The target, the bacterial very short patch repair endonuclease: MVDVVDTATRSRMMSGIRGRNTKPEKLIRSLLHRRGFRFRLNVRELPGRPDIVLPRRRAVVFVHGCFWHGHNCALFKWPQTRSEFWREKIARNRLNDAKALAALAAQGWRVAVVWECALRGAQHNPQAVVERLAVWLEDESSAWFEARS

The starting design, an 86-residue minibinder: SEEENREMLSDLKDIMEYALELLHDVKSGEISKEEGEKRLKRAMDILQEFYKIKKKKGEEFTEEQQAVVDKIEELKKDIEKALAKQ

Computed backbone of the complex, before any changes:
Amino acid sequence: MVDVVDTATRSRMMSGIRGRNTKPEKLIRSLLHRRGFRFRLNVRELPGRPDIVLPRRRAVVFVHGCFWHGHNCALFKWPQTRSEFWREKIARNRLNDAKALAALAAQGWRVAVVWECALRGAQHNPQAVVERLAVWLEDESSAWFEARS
Amino acid sequence: SEEENREMLSDLKDIMEYALELLHDVKSGEISKEEGEKRLKRAMDILQEFYKIKKKKGEEFTEEQQAVVDKIEELKKDIEKALAKQ
């Protein structure tokens, strides 16, 4: 009787899910890189640990999952079970988001937020989203960018 | 261990994200009913392996793990409902 799922078996099980889904942040990174932008990933020292950091542009990019951040859009529906847990969790995430944005602005960072809903669904135009983001990155006079459905 | 629990939570969250994306794709009509059913089965088969791990160890999911698992089960029902309407 095989009662233990080892690391290699777990990796194979999960690969069918992960290989089918290109995470939104990986899509944005790929499209920015092809446009010649240079960036750093996983800079843990910055408030909110932005997904993408562009030091030359003094800019950071957050790629937000709409469920985890409670975004009012078609990709978000309040859970029917454990509603108090989820309300508290999402509220804490939203508070942390606000604190991070304020701290980044105070440090002189330009901030972009790209919502998952801008990249998925019937509109399927992530290239257009990245084009708008690229224009904003080049225009260093603008401190805020947001893309959503 | 705490490390093992964090790794399992991360995997469960990936299943949930897959199901969220699947629900969206089914509602938009971007995939066939047959393909939607196939993808749902894949996600639920993987989740079943996590149930088996906990049963074998005689352990319950952590509070966070259980909340994610319950959301996945909710999404399963939503996806099934959306597929029935195609």
């Amino acid at each position: 009787m095989v009662d233990v799922v080892d690391t290699a078996t777990r990796s194979r099980m999960m690969s069918g899910i992960r290989g089918r889904n290109t995470k939104p942040e990986k899509l944005i990174r790929s499209l920015l890189h092809r446009r010649g932008f240079r960036f750093r990933l996983n800079v843990r020292e910055l408030p909110g640990r932005p997904d993408i950091v562009l030091p030359r542009r003094r800019a950071v990019v957050f790629v937000h999952g709409c469920f985890w951040h409670g975004h009012n859009c078609a990709l978000f529906k309040w859970p029917q079970t454990r509603s108090e847990f989820w309300r508290e969790k999402i509220a804490r995430n939203r508070l942390n988001d606000a604190k991070a944005l304020a701290a980044l602005a105070a440090q002189g960072w330009r901030v972009a937020v790209v919502w998952e809903c801008a990249l998925r669904g019937a509109q399927h135009n992530p290239q257009a989203v990245v084009e708008r983001l690229a224009v904003w990155l080049e225009d260093e006079s603008s401190a805020w960018f947001e893309a959503r459905s | 261990s705490e490390e093992e629990n964090r790794e399992m939570l991360s995997d469960l969250k990936d299943i949930m994200e897959y199901a969220l994306e699947l629900l969206h794709d089914v509602k938009s009509g971007e995939i066939s009913k047959e393909e939607g059913e196939k993808r749902l089965k894949r996600a639920m088969d993987i989740l079943q392996e996590f149930y088996k791990i906990k049963k074998k160890k005689g352990e319950e999911f952590t509070e966070e793990q259980q909340a994610v698992v319950d959301k996945i089960e909710e999404l399963k029902k939503d996806i099934e409902k959306a597929l029935a309407k195609q």

The binder engages the site with three helices. Helices 1 and 2 meet target M13, M14 and I17, near the basic R10, R18 and R20. Helices 1 and 3 share an aromatic patch of target F67, W68, F85 and W86, bordered by target K77, R82 and K89. All structures and changes in binding described here are computational predictions, not experimental observations.

Round 1 makes D14E in binder helix 1, which likely leaves binding on par with the running best, here the starting design. The aspartate forms salt bridges with target R18 and K23. The longer glutamate keeps the first, loses the second and rests against target M14, apparently an even trade. D14 stays.

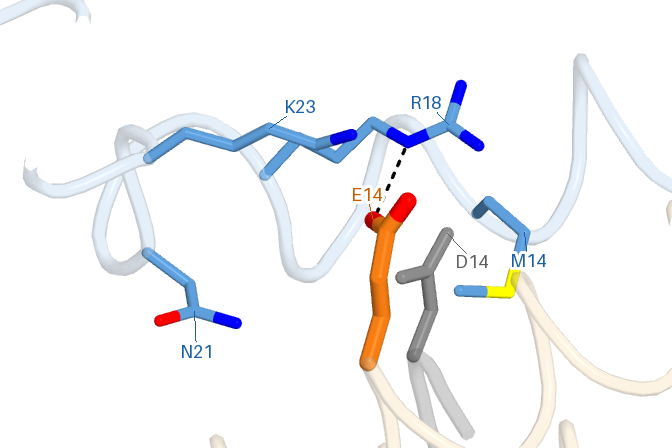
D14E near target M14, R18, N21 and K23, with the old side chain in gray, the new one in orange and target residues in blue. The close-ups each come from a single predicted structure, whose polar contacts are dashed; the description keeps to bonds found in a majority of the models.

Under E35L in round 2, predicted affinity holds steady. Neither the glutamate nor the hydrophobic leucine makes a lasting contact with the target from this position in binder helix 2, and the mutation is set aside.

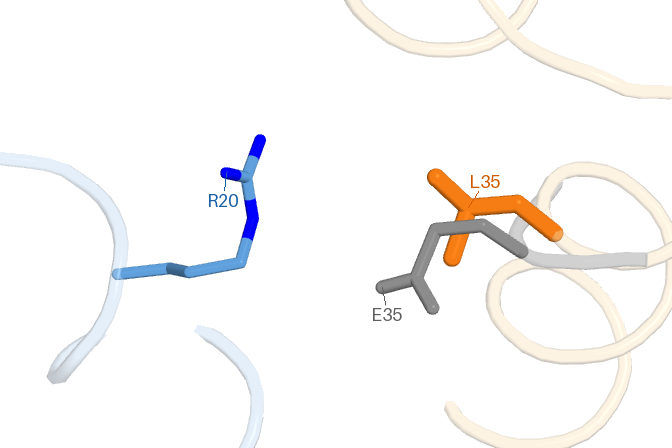
E35L, shown with target R20.

Once E35Q is introduced in round 3, the modelled interaction persists unaltered. Glutamine removes the charge while staying polar, and it too has no stable partner on the target. Position 35 seems to matter little to the interface, so E35 remains.

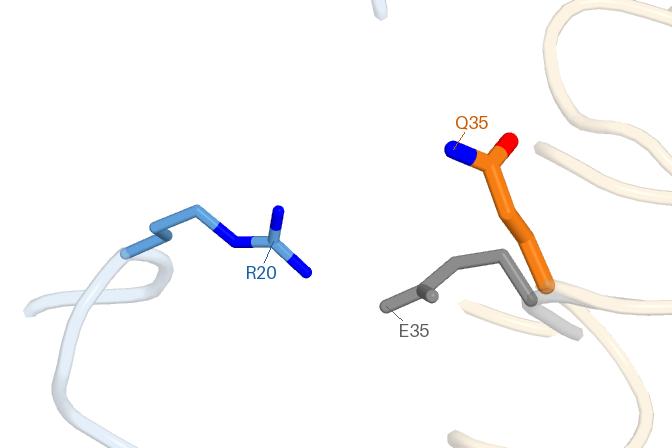
E35Q, shown with target R20.

Round 4 places A67M in binder helix 3, giving what is likely a poorer binder than the running best. Both alanine and methionine lie against target F85 and W86, but with methionine, binder E64 and Q66 lose their packing on target F85 and R82, as does binder E21 on target R120. The larger side chain may hold the helix away from the aromatic rings. It is not kept.

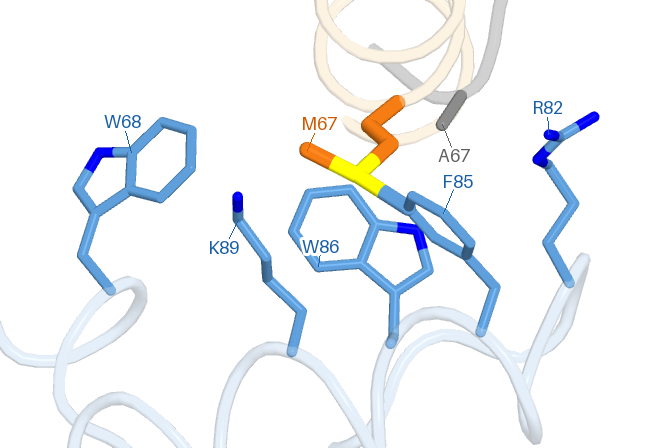
A67M with target W68, R82, F85, W86 and K89.

Under E17D in round 5, computed affinity goes up. The glutamate in binder helix 1 only grazes target W68, whereas the aspartate forms a hydrogen bond with it. Being one carbon shorter plausibly puts the carboxylate at the right distance from the tryptophan, whose ring NH is a donor. The design with D17 becomes the running best.

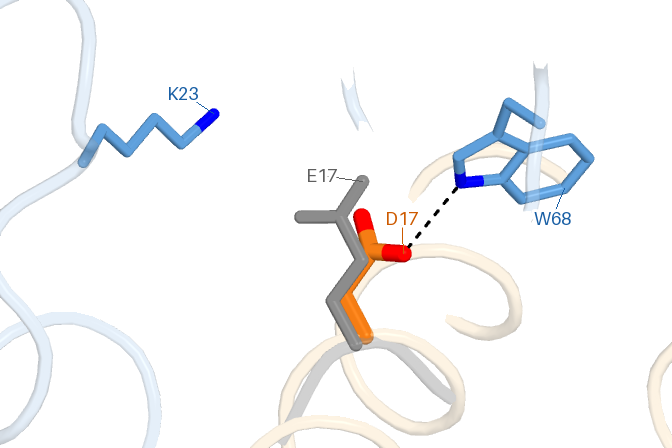
E17D beside target K23 and W68.

Once K13L is introduced in round 6, the predicted interaction weakens. Leucine in binder helix 1 still touches target W68 and removes the lysine's like-charge pairing with target K89. However, binder D17 loses its hydrogen bond to target W68, and binder M16 loses contact with target W86. The long, flexible lysine may help hold this arrangement in a way that branched leucine cannot. K13 is retained.

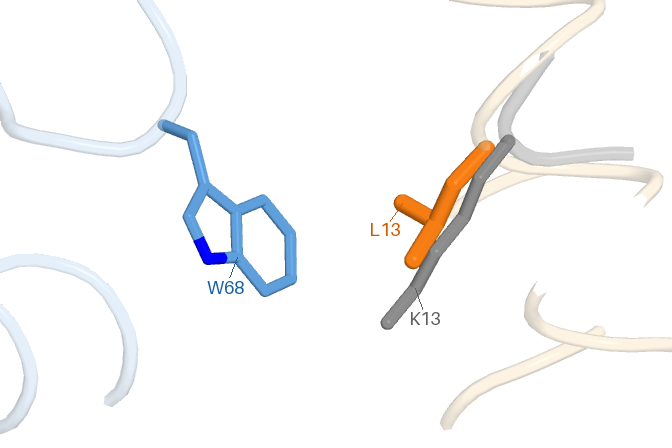
K13L beside target W68.

Round 7 tries A67M again, now with D17 present, and the result is likely a poorer binder than the running best. Methionine keeps the alanine's contacts with target F85 and W86, while binder E64 and Q66 again lose their packing on target F85 and R82. Binder Y18 also parts from target R20. The repeat supports the idea that space here is tight, and A67 stays.

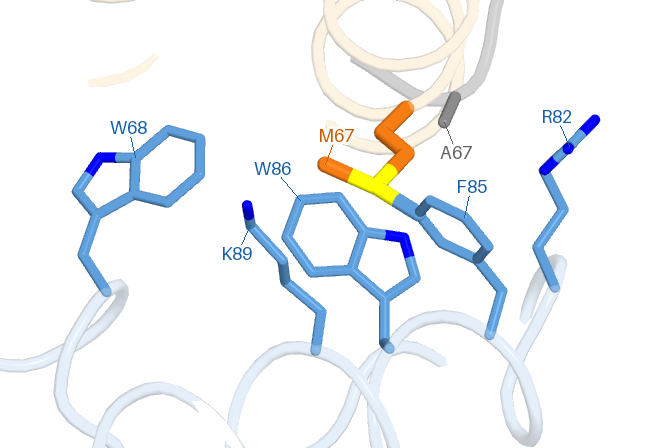
A67M among target W68, R82, F85, W86 and K89.

Under K71F in round 8, predicted affinity goes up sharply. Lysine and phenylalanine both meet target F67 and P79 from binder helix 3, but an aromatic ring probably suits these nonpolar partners much better and avoids placing a charge among them. Farther along the helix, binder E74 gains a hydrogen bond to target T81 and binder L75 settles against target K77. Binder Y18 and R39 lose contact with target R20. F71 joins D17 in the running best.

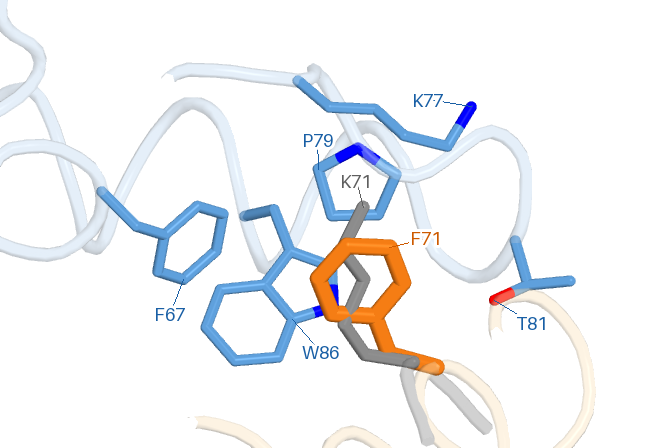
K71F with target F67, K77, P79, T81 and W86.

Once M8E is introduced in round 9, the modelled interaction stays about the same. The methionine in binder helix 1 brushes target R10, and the glutamate forms a salt bridge with it, while binder I46 gains contact with target M14. An ion pair at the edge of an interface may only repay the cost of displacing water. M8 remains.

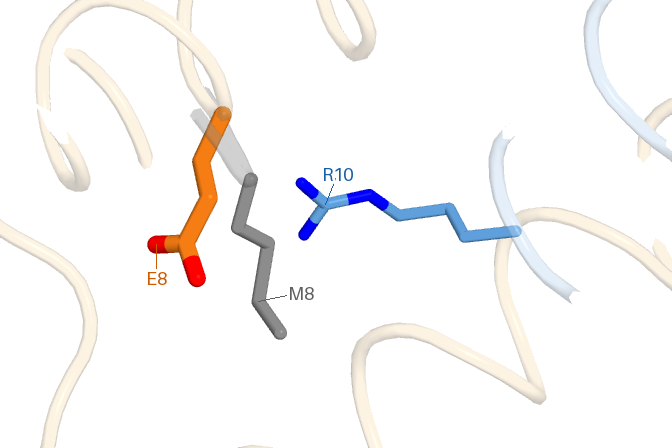
M8E beside target R10.

Round 10 makes E49R in binder helix 2, and binding is likely on par with the running best. Either side chain lies along target M13, suggesting that this contact depends on the carbon stem more than on the charge. Nearby packing shifts, with binder F50 exchanging target R10 for target M13, but the mutation is not adopted.

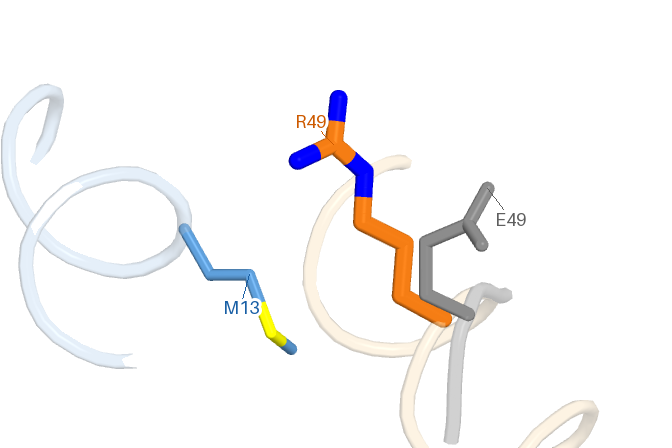
E49R beside target M13.

Under E4H in round 11, computed affinity holds steady. The glutamate near the start of binder helix 1 sits close to the similarly charged target D3. Histidine removes that pairing and makes only a glancing contact with target R10. Any repulsion appears to be minor, and E4 stays.

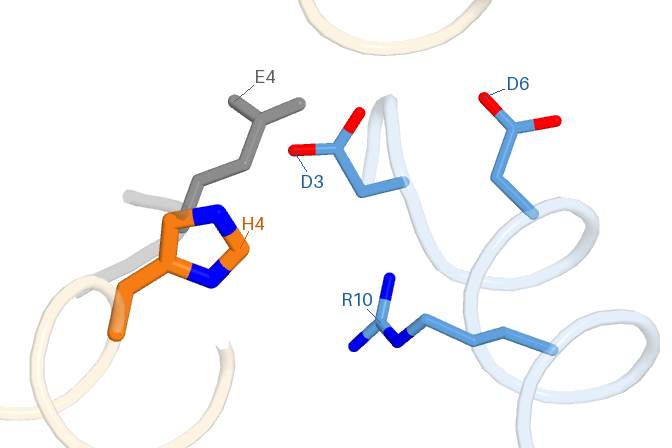
E4H near target D3, D6 and R10.

Once E4D is introduced in round 12, the predicted interaction is essentially unchanged. The shorter acid no longer approaches target D3 and finds no other regular partner. As with histidine, this suggests a peripheral, tolerant position, and the running best is left as it is.

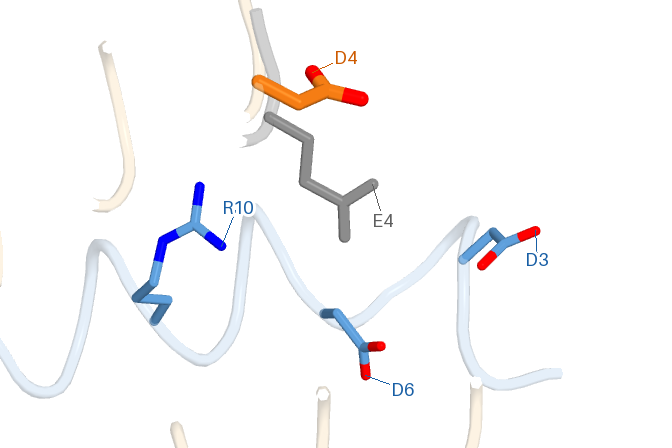
E4D near target D3, D6 and R10.

Round 13 puts A67S in binder helix 3, with binding likely matching that of the running best. Serine takes over the alanine's contacts with target F85 and W86, without the losses at binder E64 and Q66 seen with methionine. Small size therefore seems more important here than hydrophobicity. Alanine is kept.

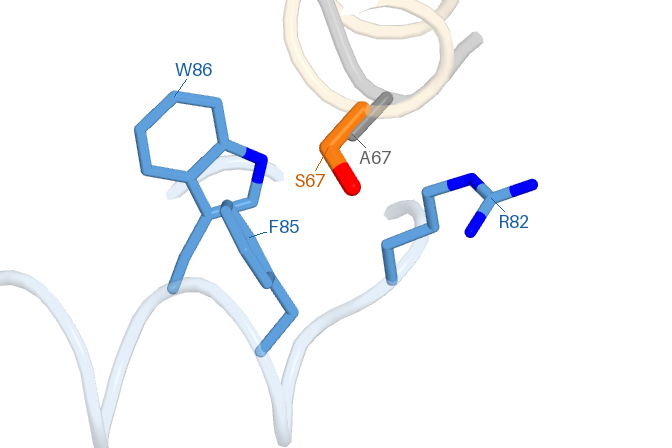
A67S with target R82, F85 and W86.

Under M16I in round 14, modelled affinity goes up. Methionine in binder helix 1 reaches target F67, W68 and W86, while isoleucine touches only the first two. Binder L20 gains contact with target K77, and binder E21 forms a hydrogen bond to the backbone of target G121. The compact, less flexible side chain may let the helix seat better, outweighing both a lost contact between binder I15 and target M14 and the approach of binder D17 to the acidic target E116. I16 enters the running best.

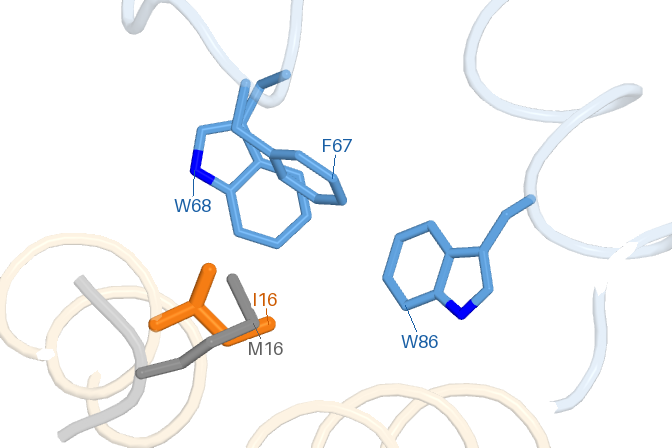
M16I with target F67, W68 and W86.

Once Y18E is introduced in round 15, the computed interaction keeps about the same strength. Like the tyrosine, the glutamate in binder helix 1 rests on target I17, and it adds a salt bridge to target R20. Binder R42, however, loses contact with target I17, so the gain and loss may cancel. Y18 remains.

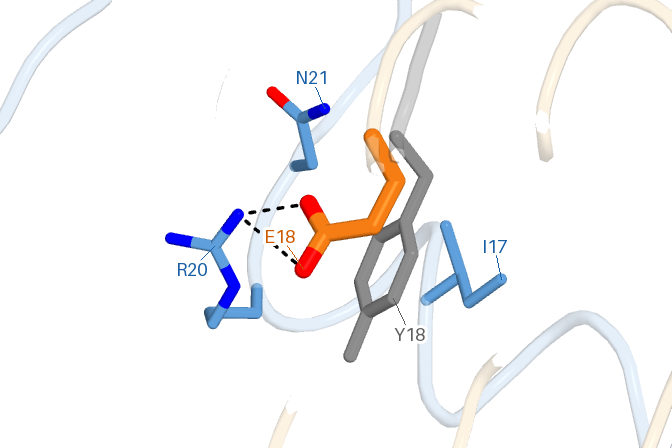
Y18E near target I17, R20 and N21.

Round 16 makes D11S in binder helix 1, and the design likely binds about as well as the running best. Aspartate forms salt bridges with target R10 and R18, whereas serine offers a hydrogen bond to target R18, and both touch target M14. New contacts may compensate, including binder D14 packing on target R18 and a hydrogen bond from binder E49 to the backbone of target V5. D11 stays.

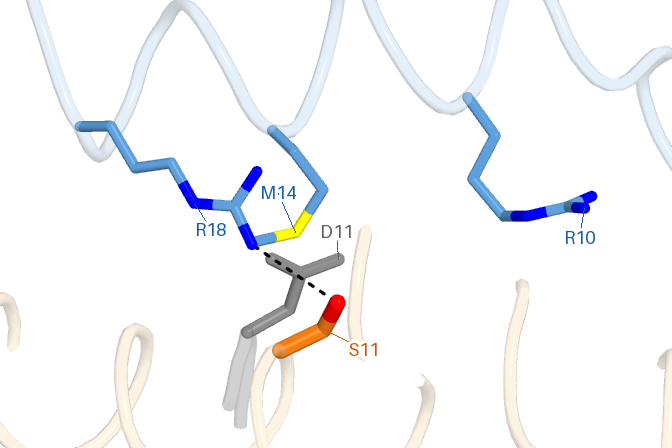
D11S with target R10, M14 and R18.

Under E63I in round 17, predicted affinity holds steady. The glutamate in binder helix 3 only skims target R82, and isoleucine has no persistent target contact, so the added hydrophobicity apparently goes unused. Elsewhere, binder D11 gains packing on target R10 and binder E21 loses its hydrogen bond to target G121. The mutation is not carried forward.

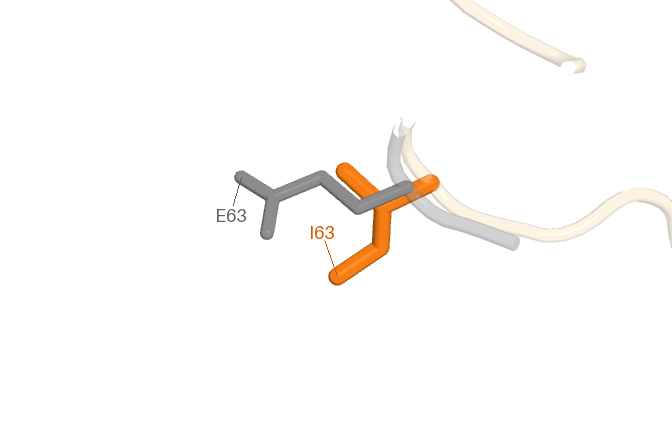
Close-up of E63I, with no target residue near enough to be drawn.

The best design overall combines M16I, E17D and K71F. It is predicted to bind far better than the starting design, and its interface is modelled with confidence.

Its sequence is: SEEENREMLSDLKDIIDYALELLHDVKSGEISKEEGEKRLKRAMDILQEFYKIKKKKGEEFTEEQQAVVDFIEELKKDIEKALAKQ

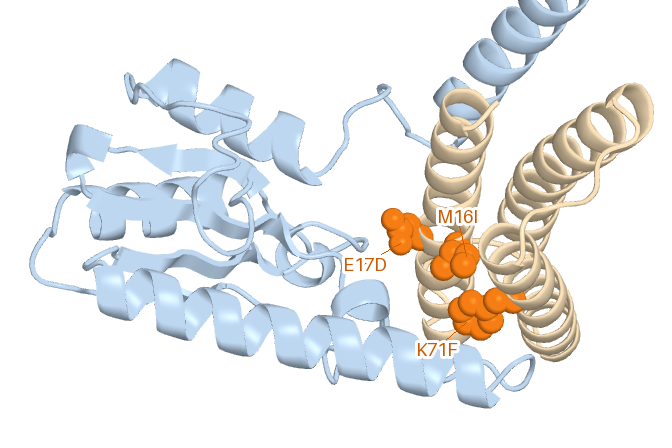
The final complex, with the target in pale blue, the binder in pale orange and side chains that differ from the start as orange spheres.

For this target, the predictions favor a close fit to the aromatic patch. Binder position 71 does best with phenylalanine against target F67 and P79, position 16 with a compact hydrophobic side chain against target F67 and W68, and position 17 with a short acid that hydrogen-bonds to target W68. Position 67 should stay small, as alanine or serine, opposite target F85 and W86.

Around this core, the model places binder I15, Y18, I46 and F50 on the nonpolar stretch of target M13, M14 and I17. Binder acids D11, D14, E21, E64, D70 and D78 pair with the target's arginines and lysines, although extra salt bridges from binder positions 8 and 18 bring no predicted gain. Nor do the substitutions tried at binder positions 4, 11, 14, 35, 49 and 63. The changes to avoid, by these predictions, are a bulky residue such as methionine at binder position 67 and leucine in place of binder K13.